# Fitting a nanobody to cobalamin adenosyltransferase

This site on a bacterial cobalamin adenosyltransferase mixes leucines, isoleucines and tyrosines with exposed backbone groups. A binder has to cover the greasy side chains while offering hydrogen bonds to the polar atoms it cuts off from water. All structures and binding effects here were computed, and experiments might disagree.

Target sequence: MIMLTNKIAKVAIEDAQKEAEGLGIKISIAVVDEHGIIVNLAKMDGAFVVSPEFAYQKAYTSATLGLPTADIAKYSIPGSPYYNIVNILPGKLTTIEGGLPVIIDGNVVGGVGVGGSSDVTQDTLCAKKAVEILKAHIK

Starting nanobody: QVQLQESGGGLVQPGGSLRLSCAASGDVRNISLMGWYRQSPGKQRELVATILRNGATYHVYSVKGRFTISRENAKNAWYLQMNSLKPEDTGVYYCHALLRTLDFSWGQGTQVTVSS

This is the structural model for those sequences.
């Protein structure tokens, strides 16, 4: 089994950055392991100042909950047990779309988070590209 | 589906301790997050503590320093160690799971009574 390494994460980040260039956006992207520990993180020149922190939070959340951040957002509403989920680990958890888990054979092996666009669905597109690359290299 | 079963509740004097256990069965690999909730008579269930897949924990302010959530992965079990119990801690305690299928699972509850 090939593990999630800095070298593999760098390849995934570069391909996600190419996706961002094709979309006309500038992003930050983070790759974390299944414990939420940073494997690699990059901020494109000109990406919003806050975007590296958002990218990290999206990666951490998706890895440690095993869910896309967009799915968690659907359940972080008034009356839900998870209304205040972001307050559980301030600065670590987010419900903002753009985070995806990396799942191999039913096991969460890490997470990817992308921040920096005004349209969070474009962040997710870039994150999907990175996840595809990670899954291809880890298998 | 995940099934949850609590145990360890009971009657205890103020200042005493109890340890609640939650045993999980079924599709336990689908558990995203585990928590303990409690419900006092006439009130809504409230979060007490939660633990993430990576072991990170959260405790609500009213129990921080007194209660500790933990887990034992080999047994698919979660625990709530409750120390320095107060009458306001009285209630039914439920273990709760968020699943990767976006469903919730609740245990049946275990009664904790702190008499003063």
């Amino acid at each position: 089994m090939i593990m999630l390494t800095n070298k593999i994460a760098k390849v995934a980040i570069e391909d996600a950055q190419k996706e961002a260039e094709g979309l006309g956006i500038k992003i930050s992207i983070a790759v974390v392991d299944e414990h939420g520990i940073i494997v690699n993180l990059a901020k494109m020149d000109g990406a919003f100042v806050v975007s590296p922190e958002f990218a990290y939070q999206k990666a951490y959340t998706s890895a440690t909950l095993g869910l896309p951040t967009a799915d968690i957002a659907k359940y972080s509403i008034p009356g839900s047990p998870y209304y205040n989920i972001v307050n559980i680990l301030p600065g670590k958890l987010t419900t903002i779309e753009g985070g995806l888990p990396v799942i191999i054979d039913g096991n969460v092996v890490g997470g990817v988070g992308v921040g920096g666009s005004s349209d969070v669905t474009q962040d997710t597109l870039c994150a999907k590209k990175a996840v595809e690359i990670l899954k291809a290299h880890i298998k | 589906q995940v099934q949850l079963q609590e145990s360890g509740g009971g009657l205890v004097q103020p200042g005493g301790s109890l340890r609640l256990s939650c045993a999980a069965s079924g599709d336990v690999r689908n558990i995203s997050l585990m928590g303990w909730y409690r419900q006092s008579p006439g009130k809504q269930r409230e979060l007490v503590a939660t633990i993430l897949r990576n072991g990170a924990t959260y405790h609500v302010y009213s129990v921080k320093g007194r209660f500790t959530i933990s887990r034992e992965n080999a047994k698919n079990a979660w625990y709530l160690q409750m120390n320095s119990l107060k009458p306001e801690d009285t209630g039914v305690y439920y273990c709760h799971a968020l699943l990767r299928t976006l469903d919730f699972s609740w245990g049946q509850g275990t009664q904790v009574t702190v008499s003063s």

Numbering runs sequentially along each chain, without an antibody scheme. Each step altered the template, meaning the best design so far, in its binding loops (CDR1, CDR2 and CDR3).

## 1. Y58→G

Y58→G in CDR2 gave a better predicted binder and became the template. The tyrosine had rested on target I88, whereas glycine only grazed I88 and L89. Binder L47 now reached target I88, and binder L52 traded target L65 for Y60. Removing the ring may have let the neighboring surface settle more favorably.

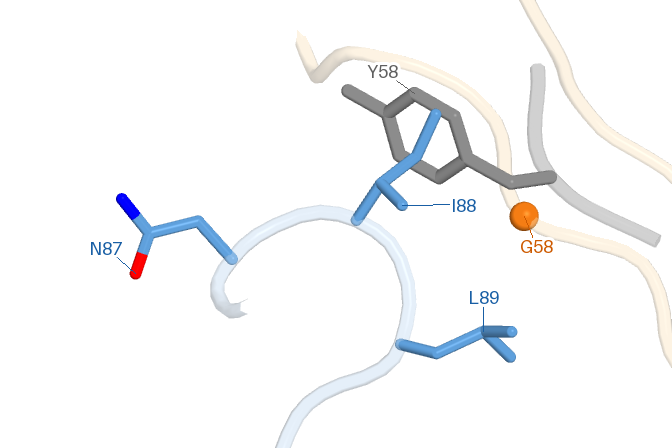
Y58→G near target N87, I88 and L89, with the old side chain gray, the new orange and target residues blue. Each close-up shows one of several predicted models, with close polar atoms joined by dashes; some don't hold up in repeat predictions, and the text doesn't count them.

## 2. A97→I/F104→H

For A97→I/F104→H in CDR3, the predicted effect was positive, and both changes were kept. Binder I97 brushed target Y82, where alanine had made no lasting contact. The smaller, more polar H104 held target Y75 but released P81 and Y82, while binder L33 gained contact with that Y82. Neither change could be credited alone.

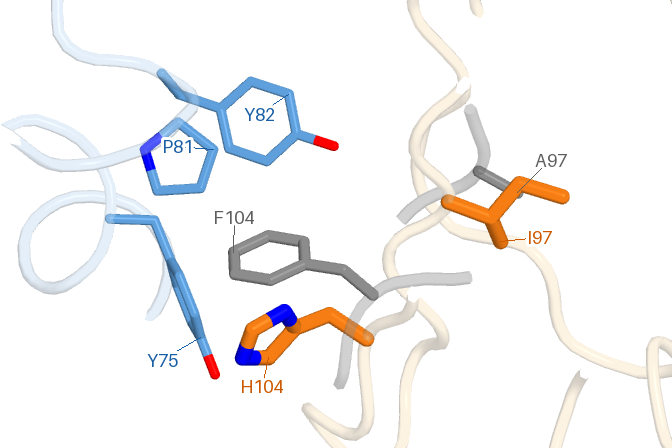
A97→I/F104→H beside target Y75, P81 and Y82.

## 3. S32→A/H104→G

S32→A/H104→G left predicted binding about the same, so the template stood. In CDR1, alanine exchanged serine's hydrogen bond to the target L65 backbone for nonpolar contact with that residue. Glycine gave up target Y75. Neither the hydroxyl nor the histidine ring appeared essential.

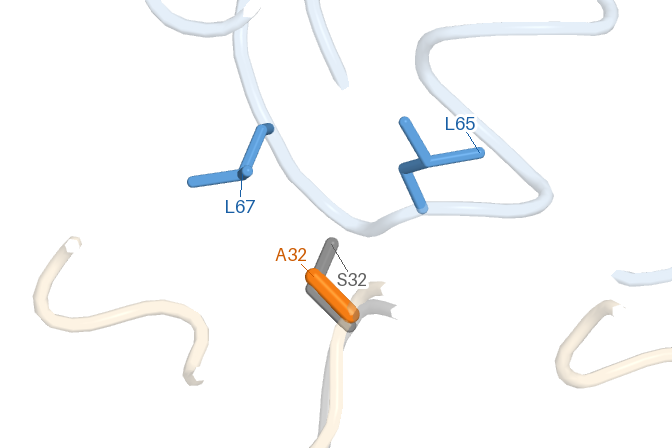
S32→A beside target L65 and L67.

## 4. S32→V/L102→M

S32→V/L102→M brought a large predicted loss and was dropped. Valine lost the bond to target L65 and made only glancing contacts, while binder R100 slipped off target G66 and V108. Methionine in CDR3 preserved leucine's contacts with target L67, D71 and Y75. The branched valine was therefore the likelier cause, though it was not tested alone.

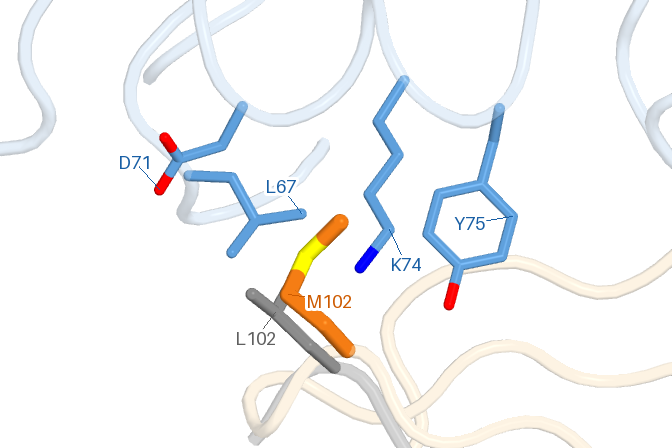
L102→M among target L67, D71, K74 and Y75.

## 5. R53→T

The predicted effect of R53→T in CDR2 was neutral, and arginine stayed. It had lain against target T64, L65 and V108. Threonine lost that packing but still hydrogen-bonded to the T64 backbone, suggesting that the long side chain was dispensable.

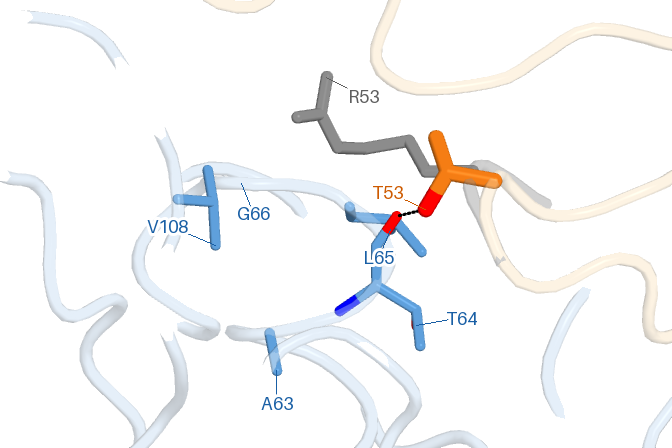
R53→T near target T64, L65 and V108.

## 6. L33→Y/H104→V

L33→Y/H104→V made no clear difference to predicted binding and was not adopted. In CDR1, tyrosine covered the same hydrophobic patch as leucine: target L65, Y82 and I85. Valine left target Y75, but binder L102 packed against that ring, perhaps compensating.

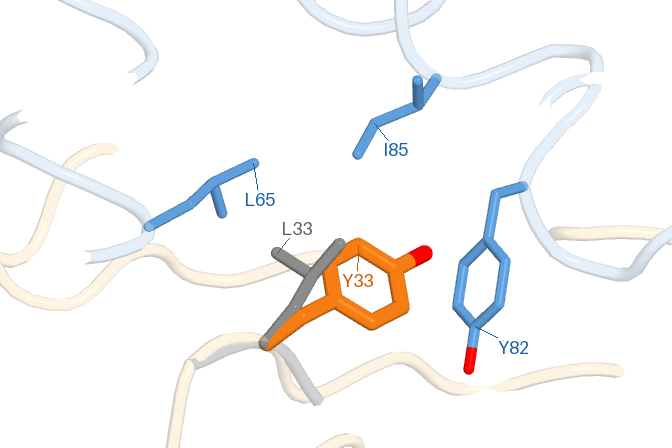
L33→Y beside target L65, Y82 and I85.

## 7. M34→I/T50→S

M34→I/T50→S produced a predicted gain and became the template. Neither side chain at CDR1 position 34 touched the target consistently. In CDR2, threonine had leaned on target I85 and I88, while serine, a methyl group smaller, only skimmed I88. The contacts thinned, so they did not explain the gain.

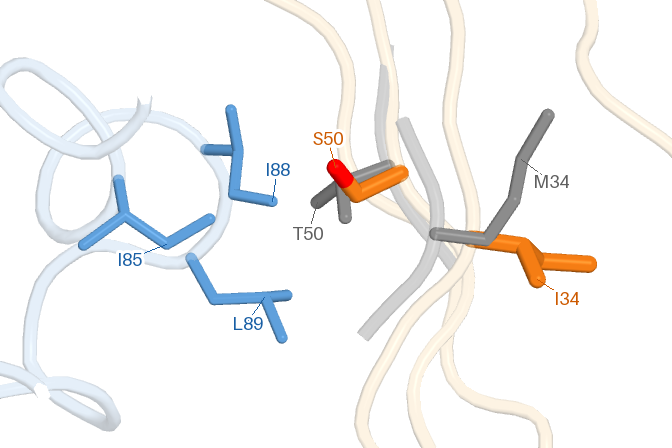
M34→I/T50→S with target I85, I88 and L89.

## 8. L33→V/G58→H

L33→V/G58→H was a much poorer predicted binder and was discarded. It could not be placed reliably on the target, leaving its contacts unknown. Valine may have fallen short of leucine's partners, target L65 and Y82, or histidine may have crowded target I88.

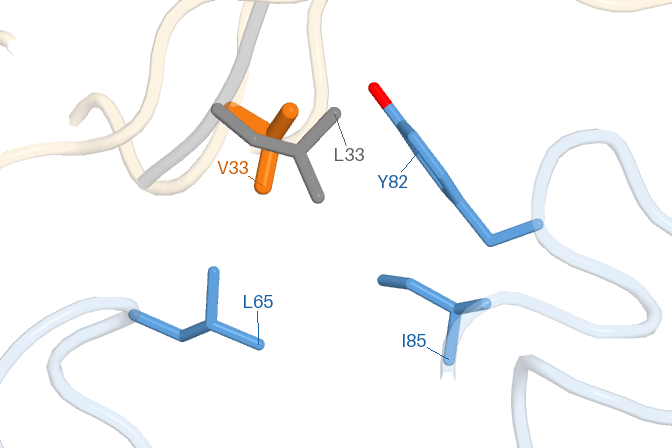
L33→V with target L65, Y82 and I85.

## 9. S32→L/A56→Y

With S32→L/A56→Y, the predicted effect was strongly negative, and the template stayed. Serine had bonded to the target L65 backbone, and CDR2's alanine had just reached target Y60 and L89. Both replacements added bulk, but without a dependable model of the complex, crowding remained a guess.

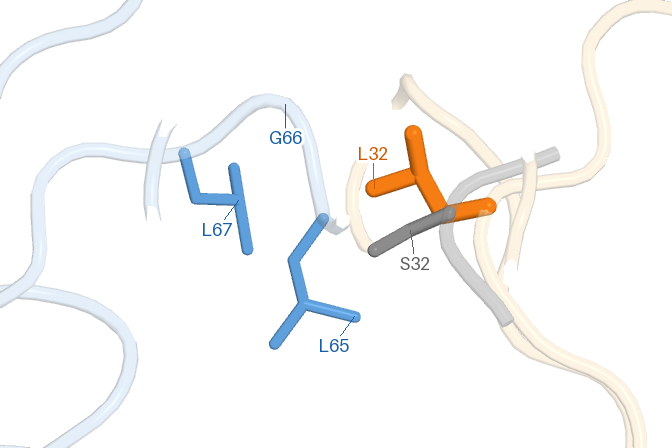
S32→L with target L65, G66 and L67.

## 10. G58→W/R100→L

G58→W/R100→L gave a large predicted loss and was set aside. Tryptophan pressed against target I88, and binder L52 shifted from target T64 to L65. In CDR3, leucine touched target G66 and L67 but lost arginine's hydrogen bond to the G66 backbone and its contact with target V108. Either change could have contributed.

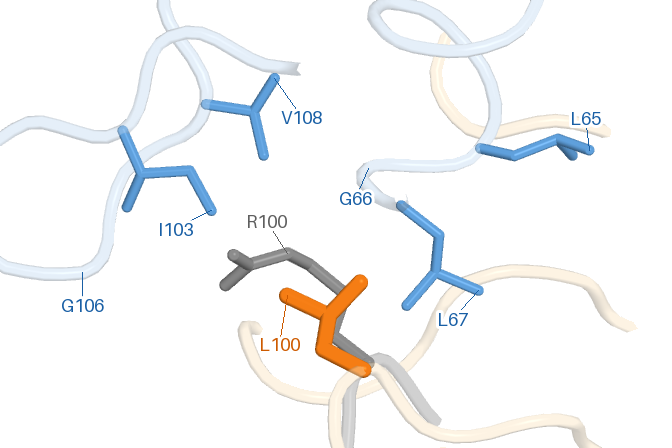
R100→L near target G66, L67 and V108.

## 11. G58→Y

Restoring the original tyrosine with G58→Y made a much poorer predicted binder, so glycine remained. The ring regained target I88, and binder L52 again moved from target T64 to L65. This isolated change suggested that bulk at position 58 bought a local contact at the expense of how CDR2 sat.

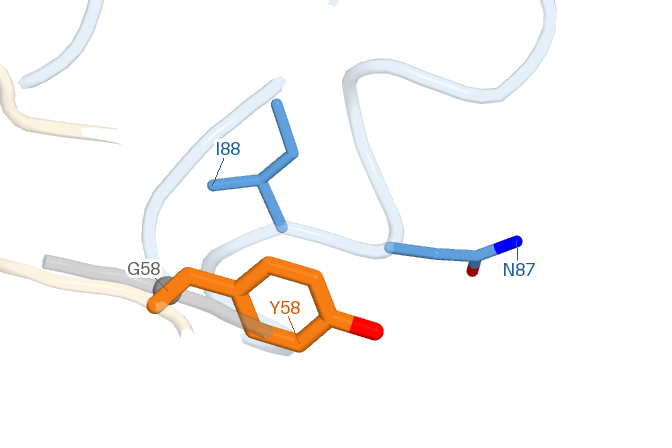
G58→Y beside target N87 and I88.

## 12. L33→F/R100→M

L33→F/R100→M was predicted to bind about as well as the template, which was retained. Phenylalanine kept target L65 and Y82 and added I85. Methionine lay against target G66 and V108 without arginine's hydrogen bond, hinting that reach mattered more than charge there.

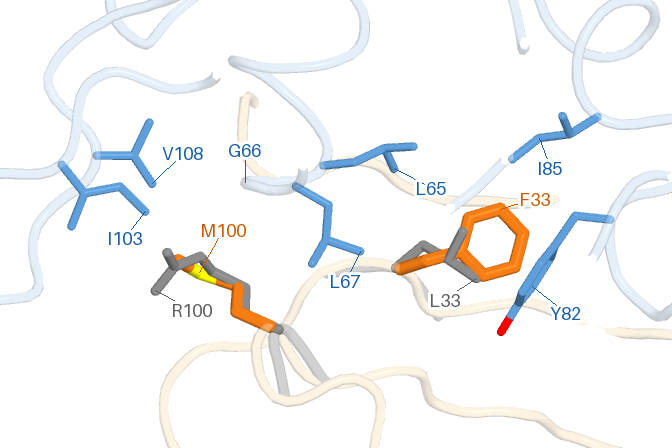
L33→F/R100→M among target L65, G66, Y82, I85 and V108.

## 13. G58→Y/H104→F

The predicted effect of G58→Y/H104→F was strongly negative, and neither reversion was kept. Tyrosine met target I88 with the same shift in binder L52. Phenylalanine found no stable partner, where histidine had lightly touched target Y82. Given step 11, tyrosine was probably enough to explain the result.

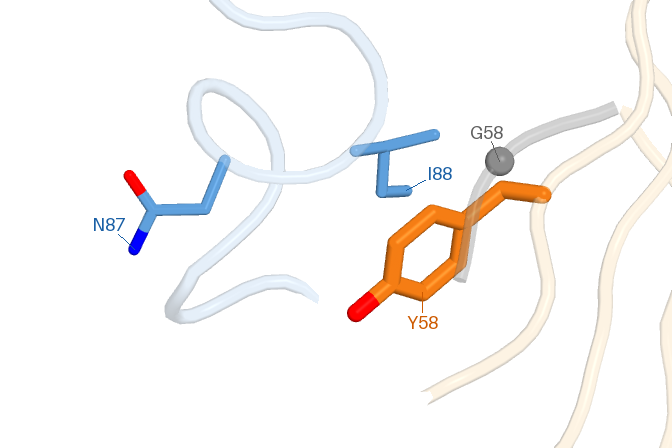
G58→Y near target N87 and I88.

## 14. I34→M/G58→Y

I34→M/G58→Y led to a large predicted loss, leaving the template unchanged. Methionine, unlike isoleucine, brushed target Y82. Tyrosine again sat on target I88, binder L52 left target T64, and binder R100 lost its bond to target G66. Restoring methionine evidently did not offset the tyrosine.

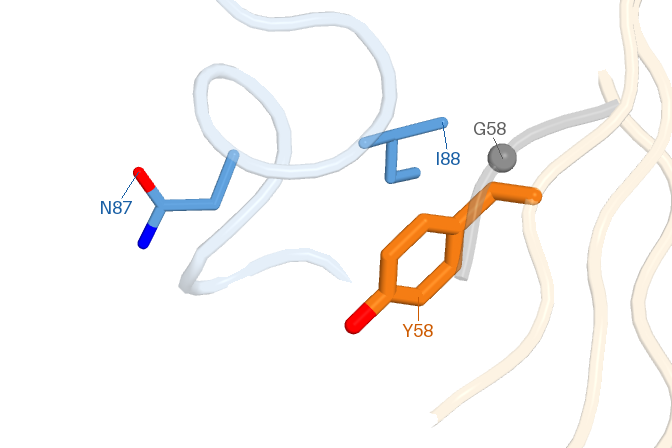
G58→Y with target N87 and I88.

## 15. S32→N

S32→N yielded a far poorer predicted binder and was rejected. Asparagine kept the hydrogen bond to the target L65 backbone, but binder L33 lost that leucine, binder L52 lost target T64, and binder R53 lost its backbone bond to T64. The larger amide may have held its own bond by displacing its neighbors.

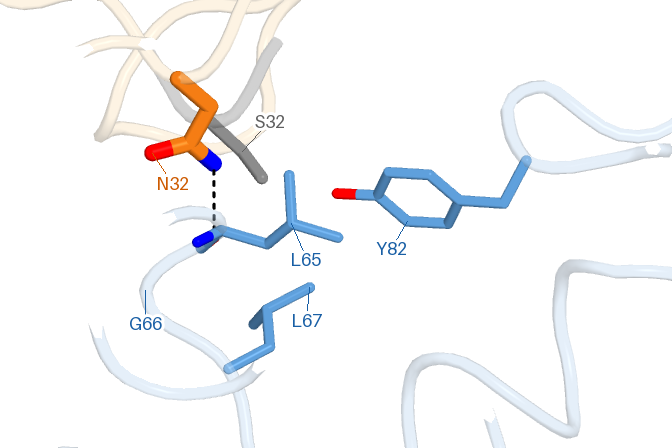
S32→N among target L65, G66, L67 and Y82.

## 16. G58→E

G58→E caused a large predicted loss and was not carried forward. No trustworthy bound arrangement emerged. Glycine had sat at the edge of target I88, so glutamate plausibly brought both bulk and a poorly solvated charge to a hydrophobic surface.

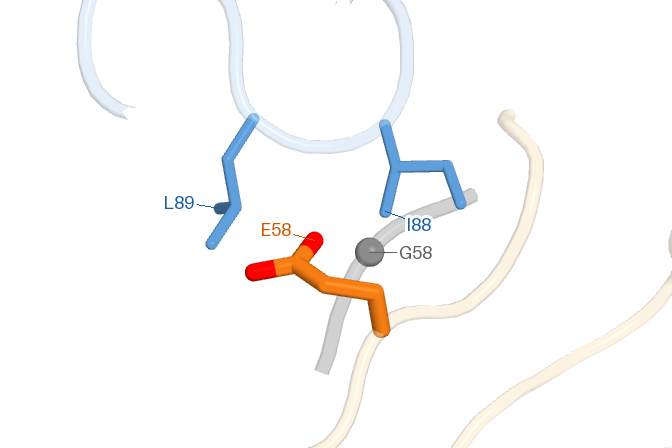
G58→E with target I88 and L89.

## 17. S50→R/G58→S

For S50→R/G58→S, the predicted effect was strongly negative, and the template held. Both positions had bordered target I88, but the variant's placement was too uncertain to assign contacts. A long, charged arginine could suit that patch badly, although serine at 58 may also have hurt.

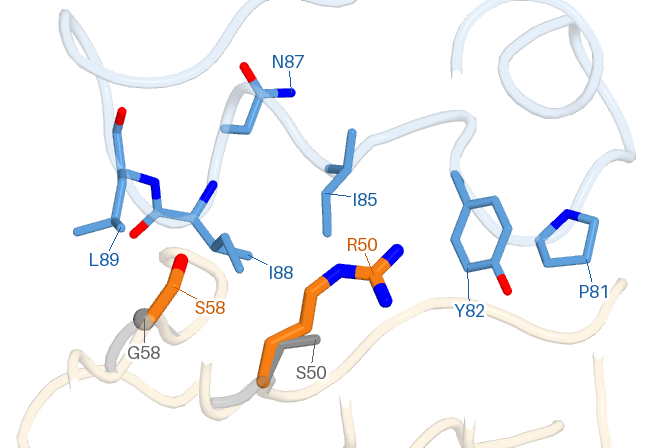
S50→R/G58→S laid onto the template's pose, near target I85, I88 and L89.

## What the predictions favored

The best design came from step 7. It carried M34→I/T50→S/Y58→G/A97→I/F104→H and was a far better predicted binder than the start, with a confidently modelled interface.

Final sequence: QVQLQESGGGLVQPGGSLRLSCAASGDVRNISLIGWYRQSPGKQRELVASILRNGATGHVYSVKGRFTISRENAKNAWYLQMNSLKPEDTGVYYCHILLRTLDHSWGQGTQVTVSS

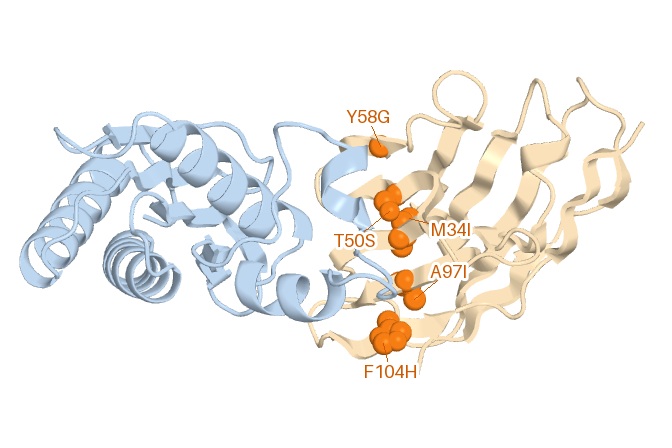
The final complex, with the target pale blue, the binder pale orange and side chains that differ from the start as orange spheres.

The predictions favored hydrophobic cover for the target's greasy patches: binder L33 and L98 on target Y82, binder L47 on target I85 and I88, binder L52 on target L89 and L93, and binder L102 on target L67. Among these sat hydrogen bonds from binder S32, Y37, R53 and R100 to the backbones of target L65, P81, T64 and G66, respectively. Binder N54 bonded to target H35 and Y60, and binder H96 to target Y82. Several of these positions were never varied.

Some binder positions were permissive. In paired changes, 33 accepted aromatic rings, 100 accepted methionine and 104 accepted smaller residues. Position 53 tolerated threonine alone.

The clearest predicted preference was for small binder residues: glycine at 58, serine or alanine at 32 and, less certainly, serine at 50. Every variant with anything larger at 58 or 32 fared much worse than the glycine- and serine-bearing template, so the predictions favored avoiding bulk at both, even when it added a contact or kept a hydrogen bond.